# Mutating a minibinder against MreB

The target was the rod shape-determining protein MreB from Alteromonadales.

Target sequence: MLKWIQKKFAPVLYVQIWEDKLKVTDIKTKQTYEDVPLLALQSTKSGKKVIAAIGKEANELTSPDIQVINPFSHPRLLFSDFHVGEKILQHAFSTFYKGKFLKLTPKTVIHPMEKTEGGLL

Starting binder: MTLKEYLKEKLKSGARKFKIYAEGKEIPINLEFGSSVPFTDEDIDLLAEFLEEEAKEEGYTLIVEKDLNQ

Every structure and effect described here came from computational prediction rather than measurement.

## Design 1: Phe39His, Asp43Asn and Leu47Phe

Phe39His, Asp43Asn and Leu47Phe together probably impaired binding severely, judging by the prediction. In the starting binder, loop residue Phe39 and second-helix residue Leu47 both rested on target Val109, while Asp43, on the same helix, formed salt bridges with target Lys28 and Lys107.

The mutant could not be placed reliably, so its contacts were unknown. Lost charge and a poorer hydrophobic fit were both plausible causes. The starting binder remained the baseline.

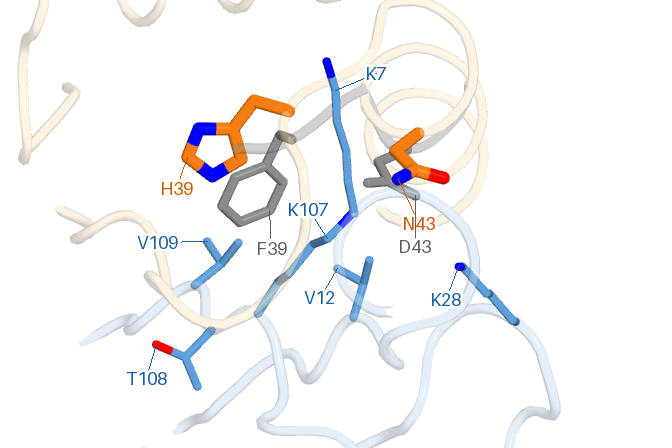
Asp43Asn and Phe39His overlaid on the earlier pose near target Val12, Lys28, Lys107 and Val109, with old side chains gray, new ones orange and target residues blue. Only one of the repeated predictions is pictured each time, with dashes for its possible hydrogen bonds; the text follows the consensus of the predictions, so the two can differ.

## Design 2: Ile29Leu, Leu31His and Asp43Val

Carrying Ile29Leu, Leu31His and Asp43Val, the binder was predicted to bind far worse than the baseline. Ile29 and Leu31, on its second strand, had leaned against target His111, with Leu31 also reaching target Val109. No dependable binding arrangement emerged for the mutant. It made the strand more polar and removed the helix's salt-bridging carboxylate at once, so the blame could not be divided.

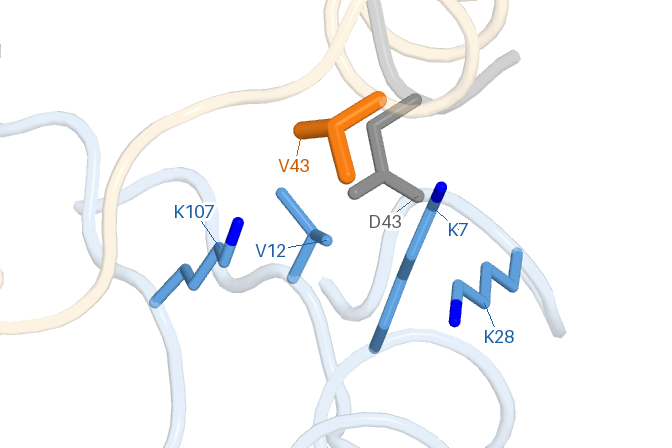
Asp43Val with target Lys7, Val12, Lys28 and Lys107.

## Design 3: Asp43Met

The binder bearing Asp43Met alone was expected to engage the target much less tightly than the baseline. Aspartate had touched target Val12 and paired with target Lys28 and Lys107, whereas the methionine version had no trustworthy placement. This isolated position 43 as sensitive. A long, neutral side chain presumably made a poor substitute for a short acid between two positive charges.

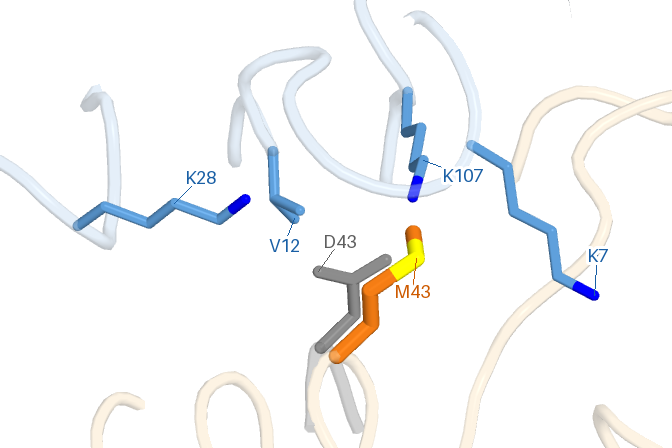
Asp43Met overlaid on the earlier pose, beside target Val12, Lys28 and Lys107.

## Design 4: Pro38Gly

The loop mutation Pro38Gly in the binder strengthened predicted binding. Glycine kept the backbone hydrogen bond that proline had made to target Lys107, and the neighboring binder residue Phe39 gained a contact with target Thr108. Proline restricts backbone angles while glycine allows many, so the loop may have settled more comfortably against the target. This design became the baseline.

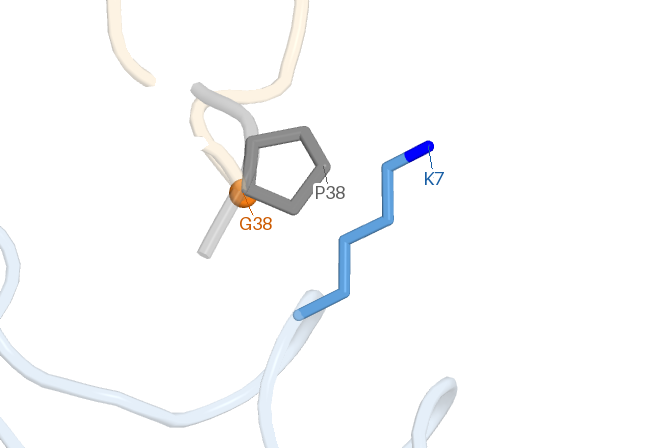
Pro38Gly near target Lys7.

## Design 5: Glu32Asn, Ser35Ile and Asp43Glu

Glu32Asn, Ser35Ile and Asp43Glu were predicted to impair binding greatly. Glu43 kept both salt bridges, and Ile35 in the binder's loop lay against target Lys107, but the strand pairing changed. Binder Asn30 took over the backbone hydrogen bond to target Ile110 from position 32, Asn32 bonded to target Thr108 instead, and binder Gly34 lost its backbone pairing with that threonine.

Binder Leu31 also left target His111, and Phe33 left target Val109. This looked like a strand slipping out of register, though no single mutation could be held responsible.

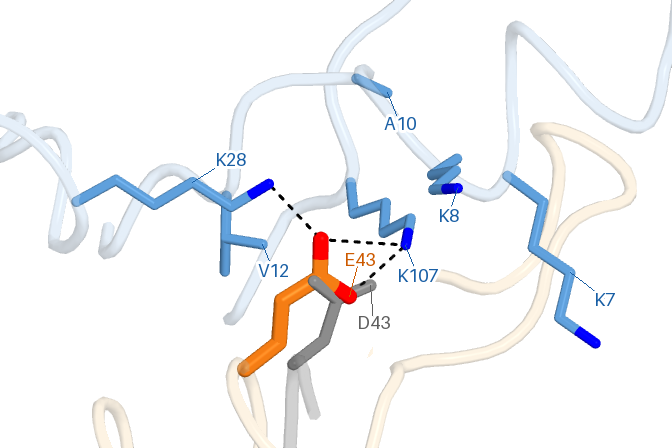
Asp43Glu among target Lys7, Val12, Lys28 and Lys107.

## Design 6: Ile29Lys, Leu31Ile and Phe33Leu

With Ile29Lys, Leu31Ile and Phe33Leu, the modelled binder bound far worse than the baseline. All three sat on one face of its second strand. Lys29 did not maintain the contact with target His111, Ile31 kept that histidine but lost target Val109, and Leu33 still reached the valine. Binder Phe39 also lost target Thr108. Thinner hydrophobic coverage was a reasonable explanation for the combined effect.

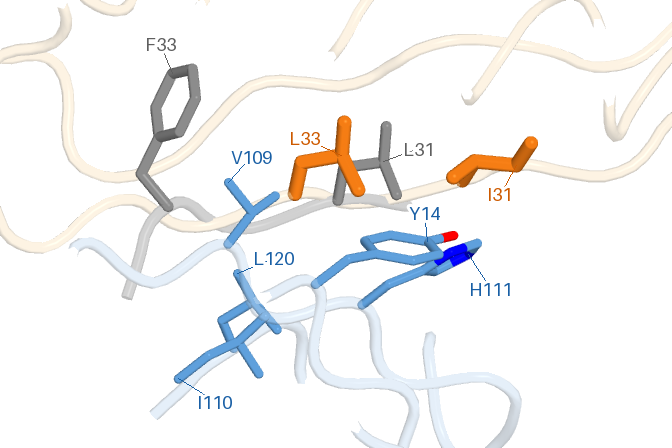
Leu31Ile and Phe33Leu near target Tyr14, Val109 and His111, with the old binder superimposed on the new pose.

## Design 7: Glu32Asn

The binder bearing only Glu32Asn was predicted to hold the target less tightly than the baseline. Asn32 preserved the backbone hydrogen bond to target Ile110 and added a contact with target Leu121, while binder Phe39 lost target Thr108. The contacts did not clearly explain the decline, but they showed that this mutation alone did not reproduce the slipped strand of design 5.

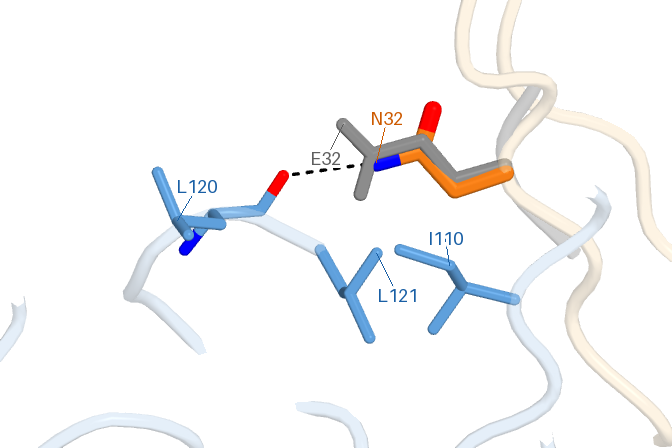
Glu32Asn beside target Ile110, Leu120 and Leu121.

## Design 8: Gly34Ser

The strand mutation Gly34Ser left predicted binding about where it was. Serine retained the backbone pairing with target Thr108 and added packing and another hydrogen bond there. Binder Pro28 gained a contact with target Thr116 and Val37 a backbone hydrogen bond to target Lys7, while Phe39 lost target Thr108. The extra contacts brought no net benefit, and the baseline kept glycine.

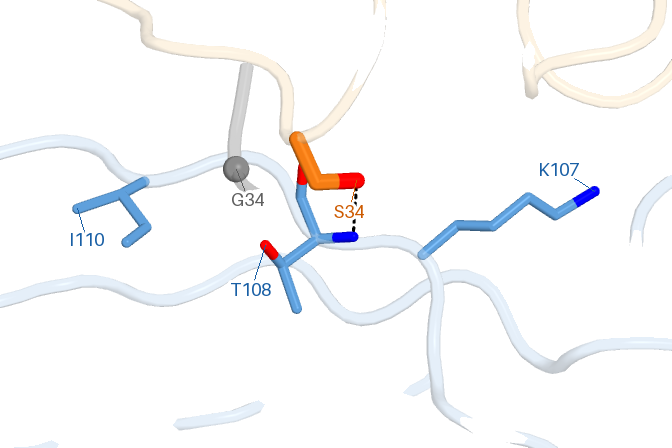
Gly34Ser with target Lys107, Thr108 and Ile110.

## Design 9: Pro28Val

Pro28Val probably weakened binding a great deal, according to the computation. Proline, in the loop just before the binder's second strand, had made no consistent target contact, and valine only grazed target Ile110, His111 and Pro112. However, the binder shifted: Ile29 moved from target His111 to Val109, Leu31 lost that histidine, and Glu32 lost its backbone bond to target Ile110. The proline's rigidity may have helped line up the strand.

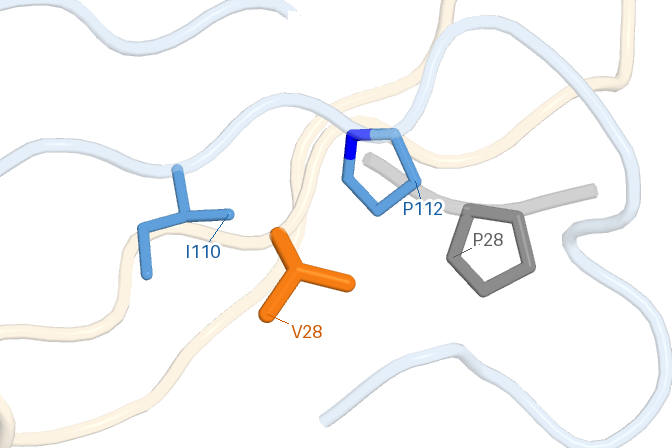
Pro28Val near target Ile110 and Pro112, with the old binder superimposed on the new pose.

## Design 10: Asn30Pro, Glu32Asn and Gly34Ser

Carrying Asn30Pro, Glu32Asn and Gly34Ser, the binder was predicted to bind better than the baseline. Asn30, on the second strand, had only brushed target Ile110, His111 and Pro112, whereas Pro30 sat against target Pro112. Asn32 and Ser34 kept the backbone bonds to target Ile110 and Thr108. Binder Val37 gained target Lys7, and Phe39 lost target Thr108.

Since Glu32Asn alone had been unfavorable and Gly34Ser neutral, packing or stiffening by proline was a tempting explanation. It was never tested alone, though, so the gain belonged to the combination. All three mutations joined Pro38Gly in the new baseline.

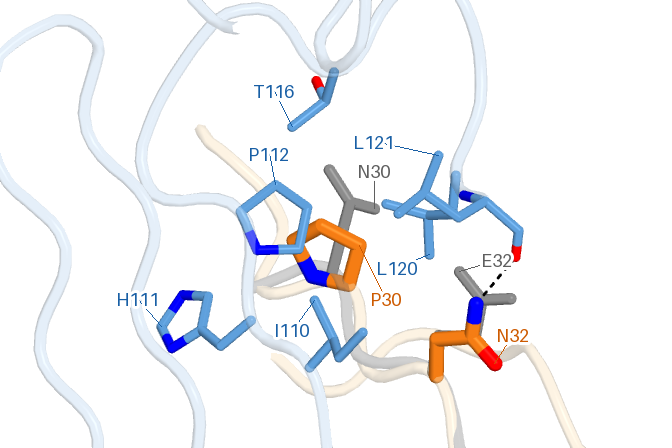
Asn30Pro and Glu32Asn with target Ile110, His111, Pro112 and Leu121.

## Design 11: Phe33Trp, Ser36Val and Asp43Glu

The binder bearing Phe33Trp, Ser36Val and Asp43Glu was expected to engage the target far less tightly than the new baseline. Trp33 still met target Val109, and Glu43 retained both salt bridges. Val36 gave up the loop serine's faint contact with target Gln6, while binder Phe50 lost target Lys30 and Phe39 gained target Val12. The larger side chains at 33 and 43 may have disturbed the fit, but their effects were not separated here.

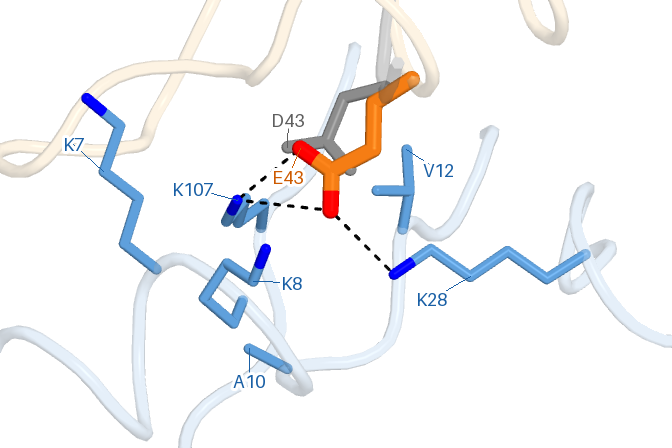
Asp43Glu surrounded by target Lys7, Val12, Lys28 and Lys107.

## Design 12: Phe33Trp

On its own, the aromatic swap Phe33Trp in the binder sharply weakened predicted binding. Tryptophan contacted target Val109 as phenylalanine had, but binder Pro30 came away from target Pro112. The bulkier ring may have nudged the rest of the strand. Because this mutation sufficed for a large loss, design 11 said little about Ser36Val or Asp43Glu.

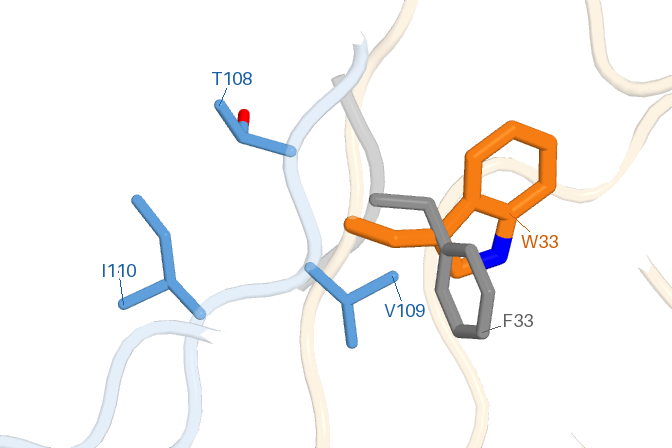
Phe33Trp beside target Thr108, Val109 and Ile110.

## Design 13: Ile29Leu

Ile29Leu was predicted to impair binding. Isoleucine had rested on target His111, while leucine found no lasting partner on the target. The two are equal in size, so shape was the likely issue: isoleucine branches closer to the backbone, which suits a strand and may have directed it toward the histidine ring.

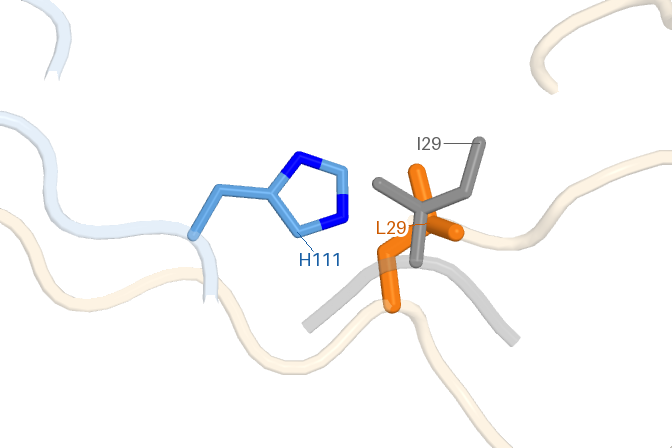
Ile29Leu with target His111.

## Design 14: Glu54Thr

With Glu54Thr, the modelled binder bound about as well as the baseline. Glutamate on the second helix had only skimmed target Tyr14 and Gln16, and threonine made no persistent contact. This peripheral position apparently had little to lose, and the mutation was not carried forward.

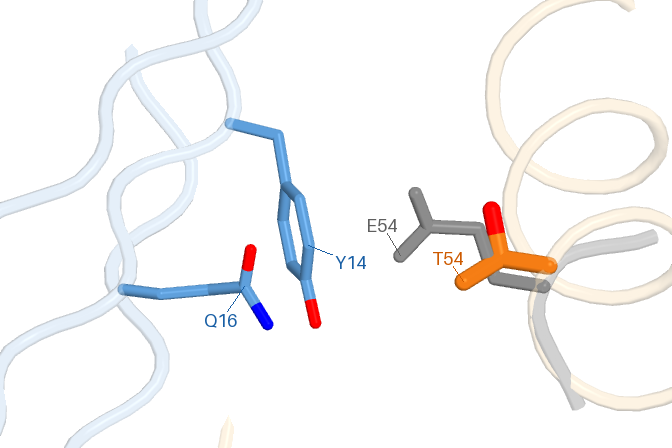
Glu54Thr near target Tyr14 and Gln16.

## Design 15: Asn32Gln

The binder bearing Asn32Gln was predicted to engage the target about as tightly as the baseline. Both residues made the same backbone hydrogen bond with target Ile110. A main-chain interaction could plausibly tolerate an amide side chain one carbon longer. The baseline retained asparagine.

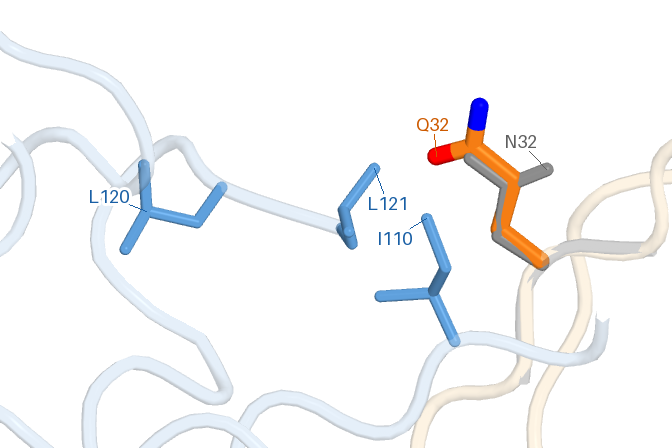
Asn32Gln alongside target Ile110, Leu120 and Leu121.

## Design 16: Leu31Phe, Val37Met and Leu47Arg

The triple mutation Leu31Phe, Val37Met and Leu47Arg greatly weakened computed binding. Leu31 had contacted target Val109 and His111, Val37 the target helix at Lys3, Gln6 and Lys7, and Leu47 target Ile27 and Val109. The mutant's placement was too uncertain to interpret. Putting a charged arginine against hydrophobic residues could have been costly, but so could crowding from the other two mutations.

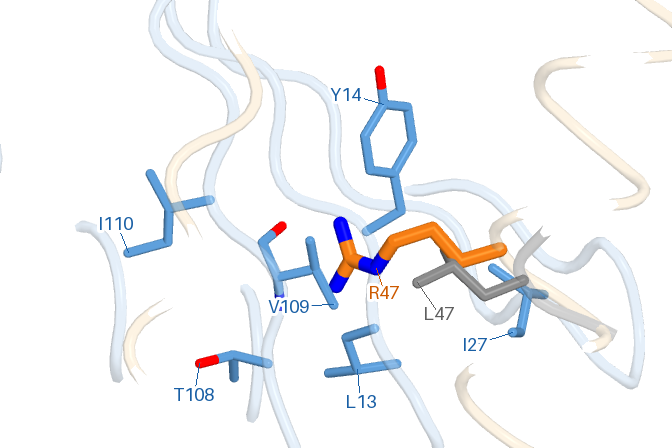
Leu47Arg overlaid on the earlier pose near target Tyr14, Ile27 and Val109.

## Design 17: Leu51Tyr

Leu51Tyr probably impaired binding severely, going by the prediction. Tyrosine kept leucine's contact with target Tyr14, but contacts changed along the binder's second helix. Leu46 gained target Ile27 and Leu47 gained target Val12, while Phe50 lost target Lys30 and Asp43 lost its packing against target Lys107. The larger, more polar ring may have forced the helix to sit less favorably.

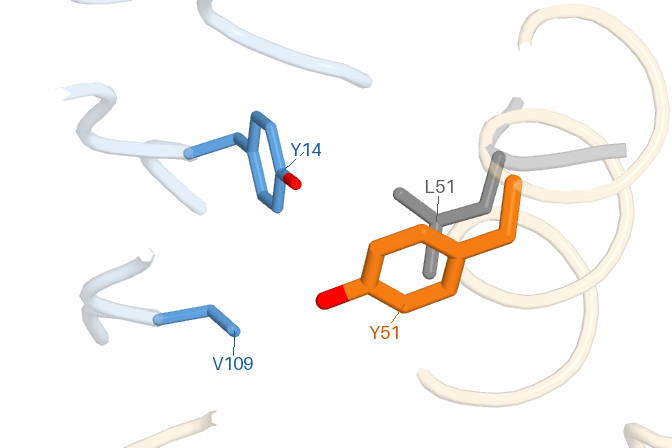
Leu51Tyr with target Tyr14 and Val109.

## Design 18: Ser34Gly, Asp43Leu and Glu54Lys

Carrying Ser34Gly, Asp43Leu and Glu54Lys, the binder was expected to bind worse than the baseline. Gly34 kept the backbone pairing with target Thr108. Leu43 still touched target Val12 and Lys107 but could form no salt bridges, and Lys54 reached target Tyr14 while bringing its positive charge near target Lys23. Binder Gly38 lost its hydrogen bond to target Lys107, and Phe39 traded target Val109 for Val12.

Poorer charge matching was a plausible cause. Still, the loss was milder than with Asp43Met, so the cost of removing the acid seemed to depend on the replacement or its surroundings.

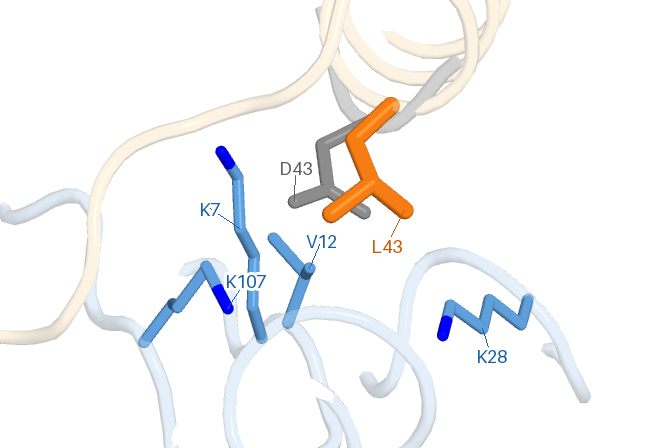
Asp43Leu beside target Val12, Lys28 and Lys107.

## Design 19: Lys17Arg, Asn32Leu and Phe33Trp

The binder bearing Lys17Arg, Asn32Leu and Phe33Trp was predicted to hold the target far less tightly than the baseline. On its first strand, Arg17 turned a glancing contact with target Leu121 into a hydrogen bond to that residue's backbone. Leu32 kept its backbone pairing and added packing against target Ile110 and Leu121, while Trp33 stayed on target Val109. These contacts did not explain the loss, although design 12 made tryptophan the leading suspect.

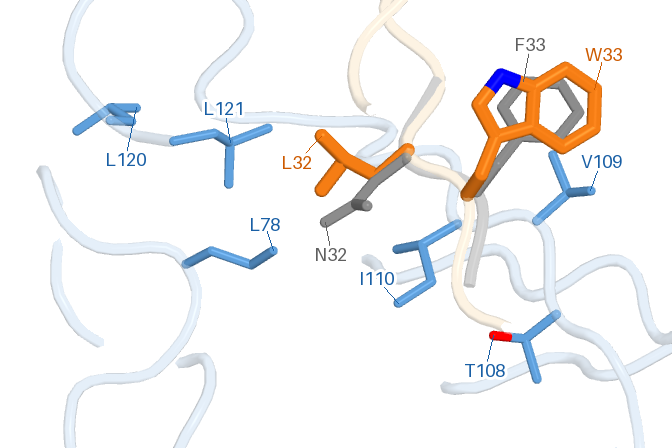
Asn32Leu and Phe33Trp with target Thr108, Val109, Ile110 and Leu121.

## The final binder and what this target wanted

The best binder was design 10, carrying Asn30Pro, Glu32Asn, Gly34Ser and Pro38Gly. Its predicted binding was far better than the starting binder's.

Final sequence: MTLKEYLKEKLKSGARKFKIYAEGKEIPIPLNFSSSVGFTDEDIDLLAEFLEEEAKEEGYTLIVEKDLNQ

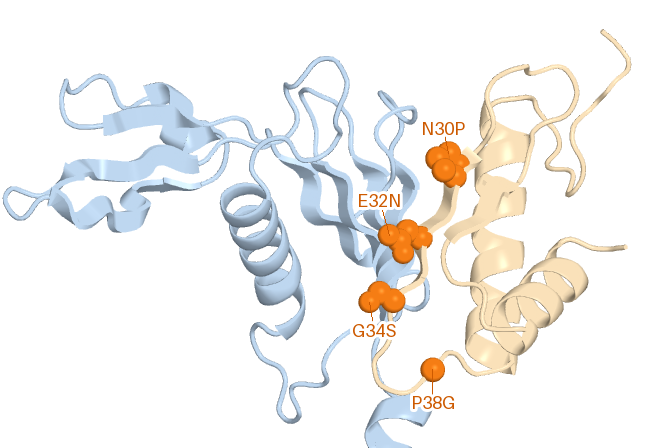
The final complex, with the target pale blue, the binder pale orange and side chains that differ from the start as orange spheres.

The predictions favored a binder strand paired through the backbone at positions 32 and 34 with target Ile110 and Thr108, where some side-chain variation was tolerated. The strand's hydrophobic face looked more selective, favoring Ile29, Leu31 and Phe33 over target His111 and Val109. Backbone shape seemed to matter too, with proline preferred at 28, glycine at 38, and proline at 30 in the company of Asn32 and Ser34.

In the favored arrangement, the binder's loop placed hydrophobic Val37 against the target helix and Phe39 against target Lys107 and Val109. Its second helix offered a short acid, Asp43, to target Lys28 and Lys107, while Leu47, Phe50 and Leu51 covered the patch around target Tyr14, Ile27 and Val109.

The predictions argued against tryptophan at 33, tyrosine at 51, leucine at 29 and valine at 28. Every design that replaced Asp43 also fared worse, although only methionine was tested alone. Overall, they favored keeping the strand's register, the hydrophobic fit and the salt bridges over simply adding contacts.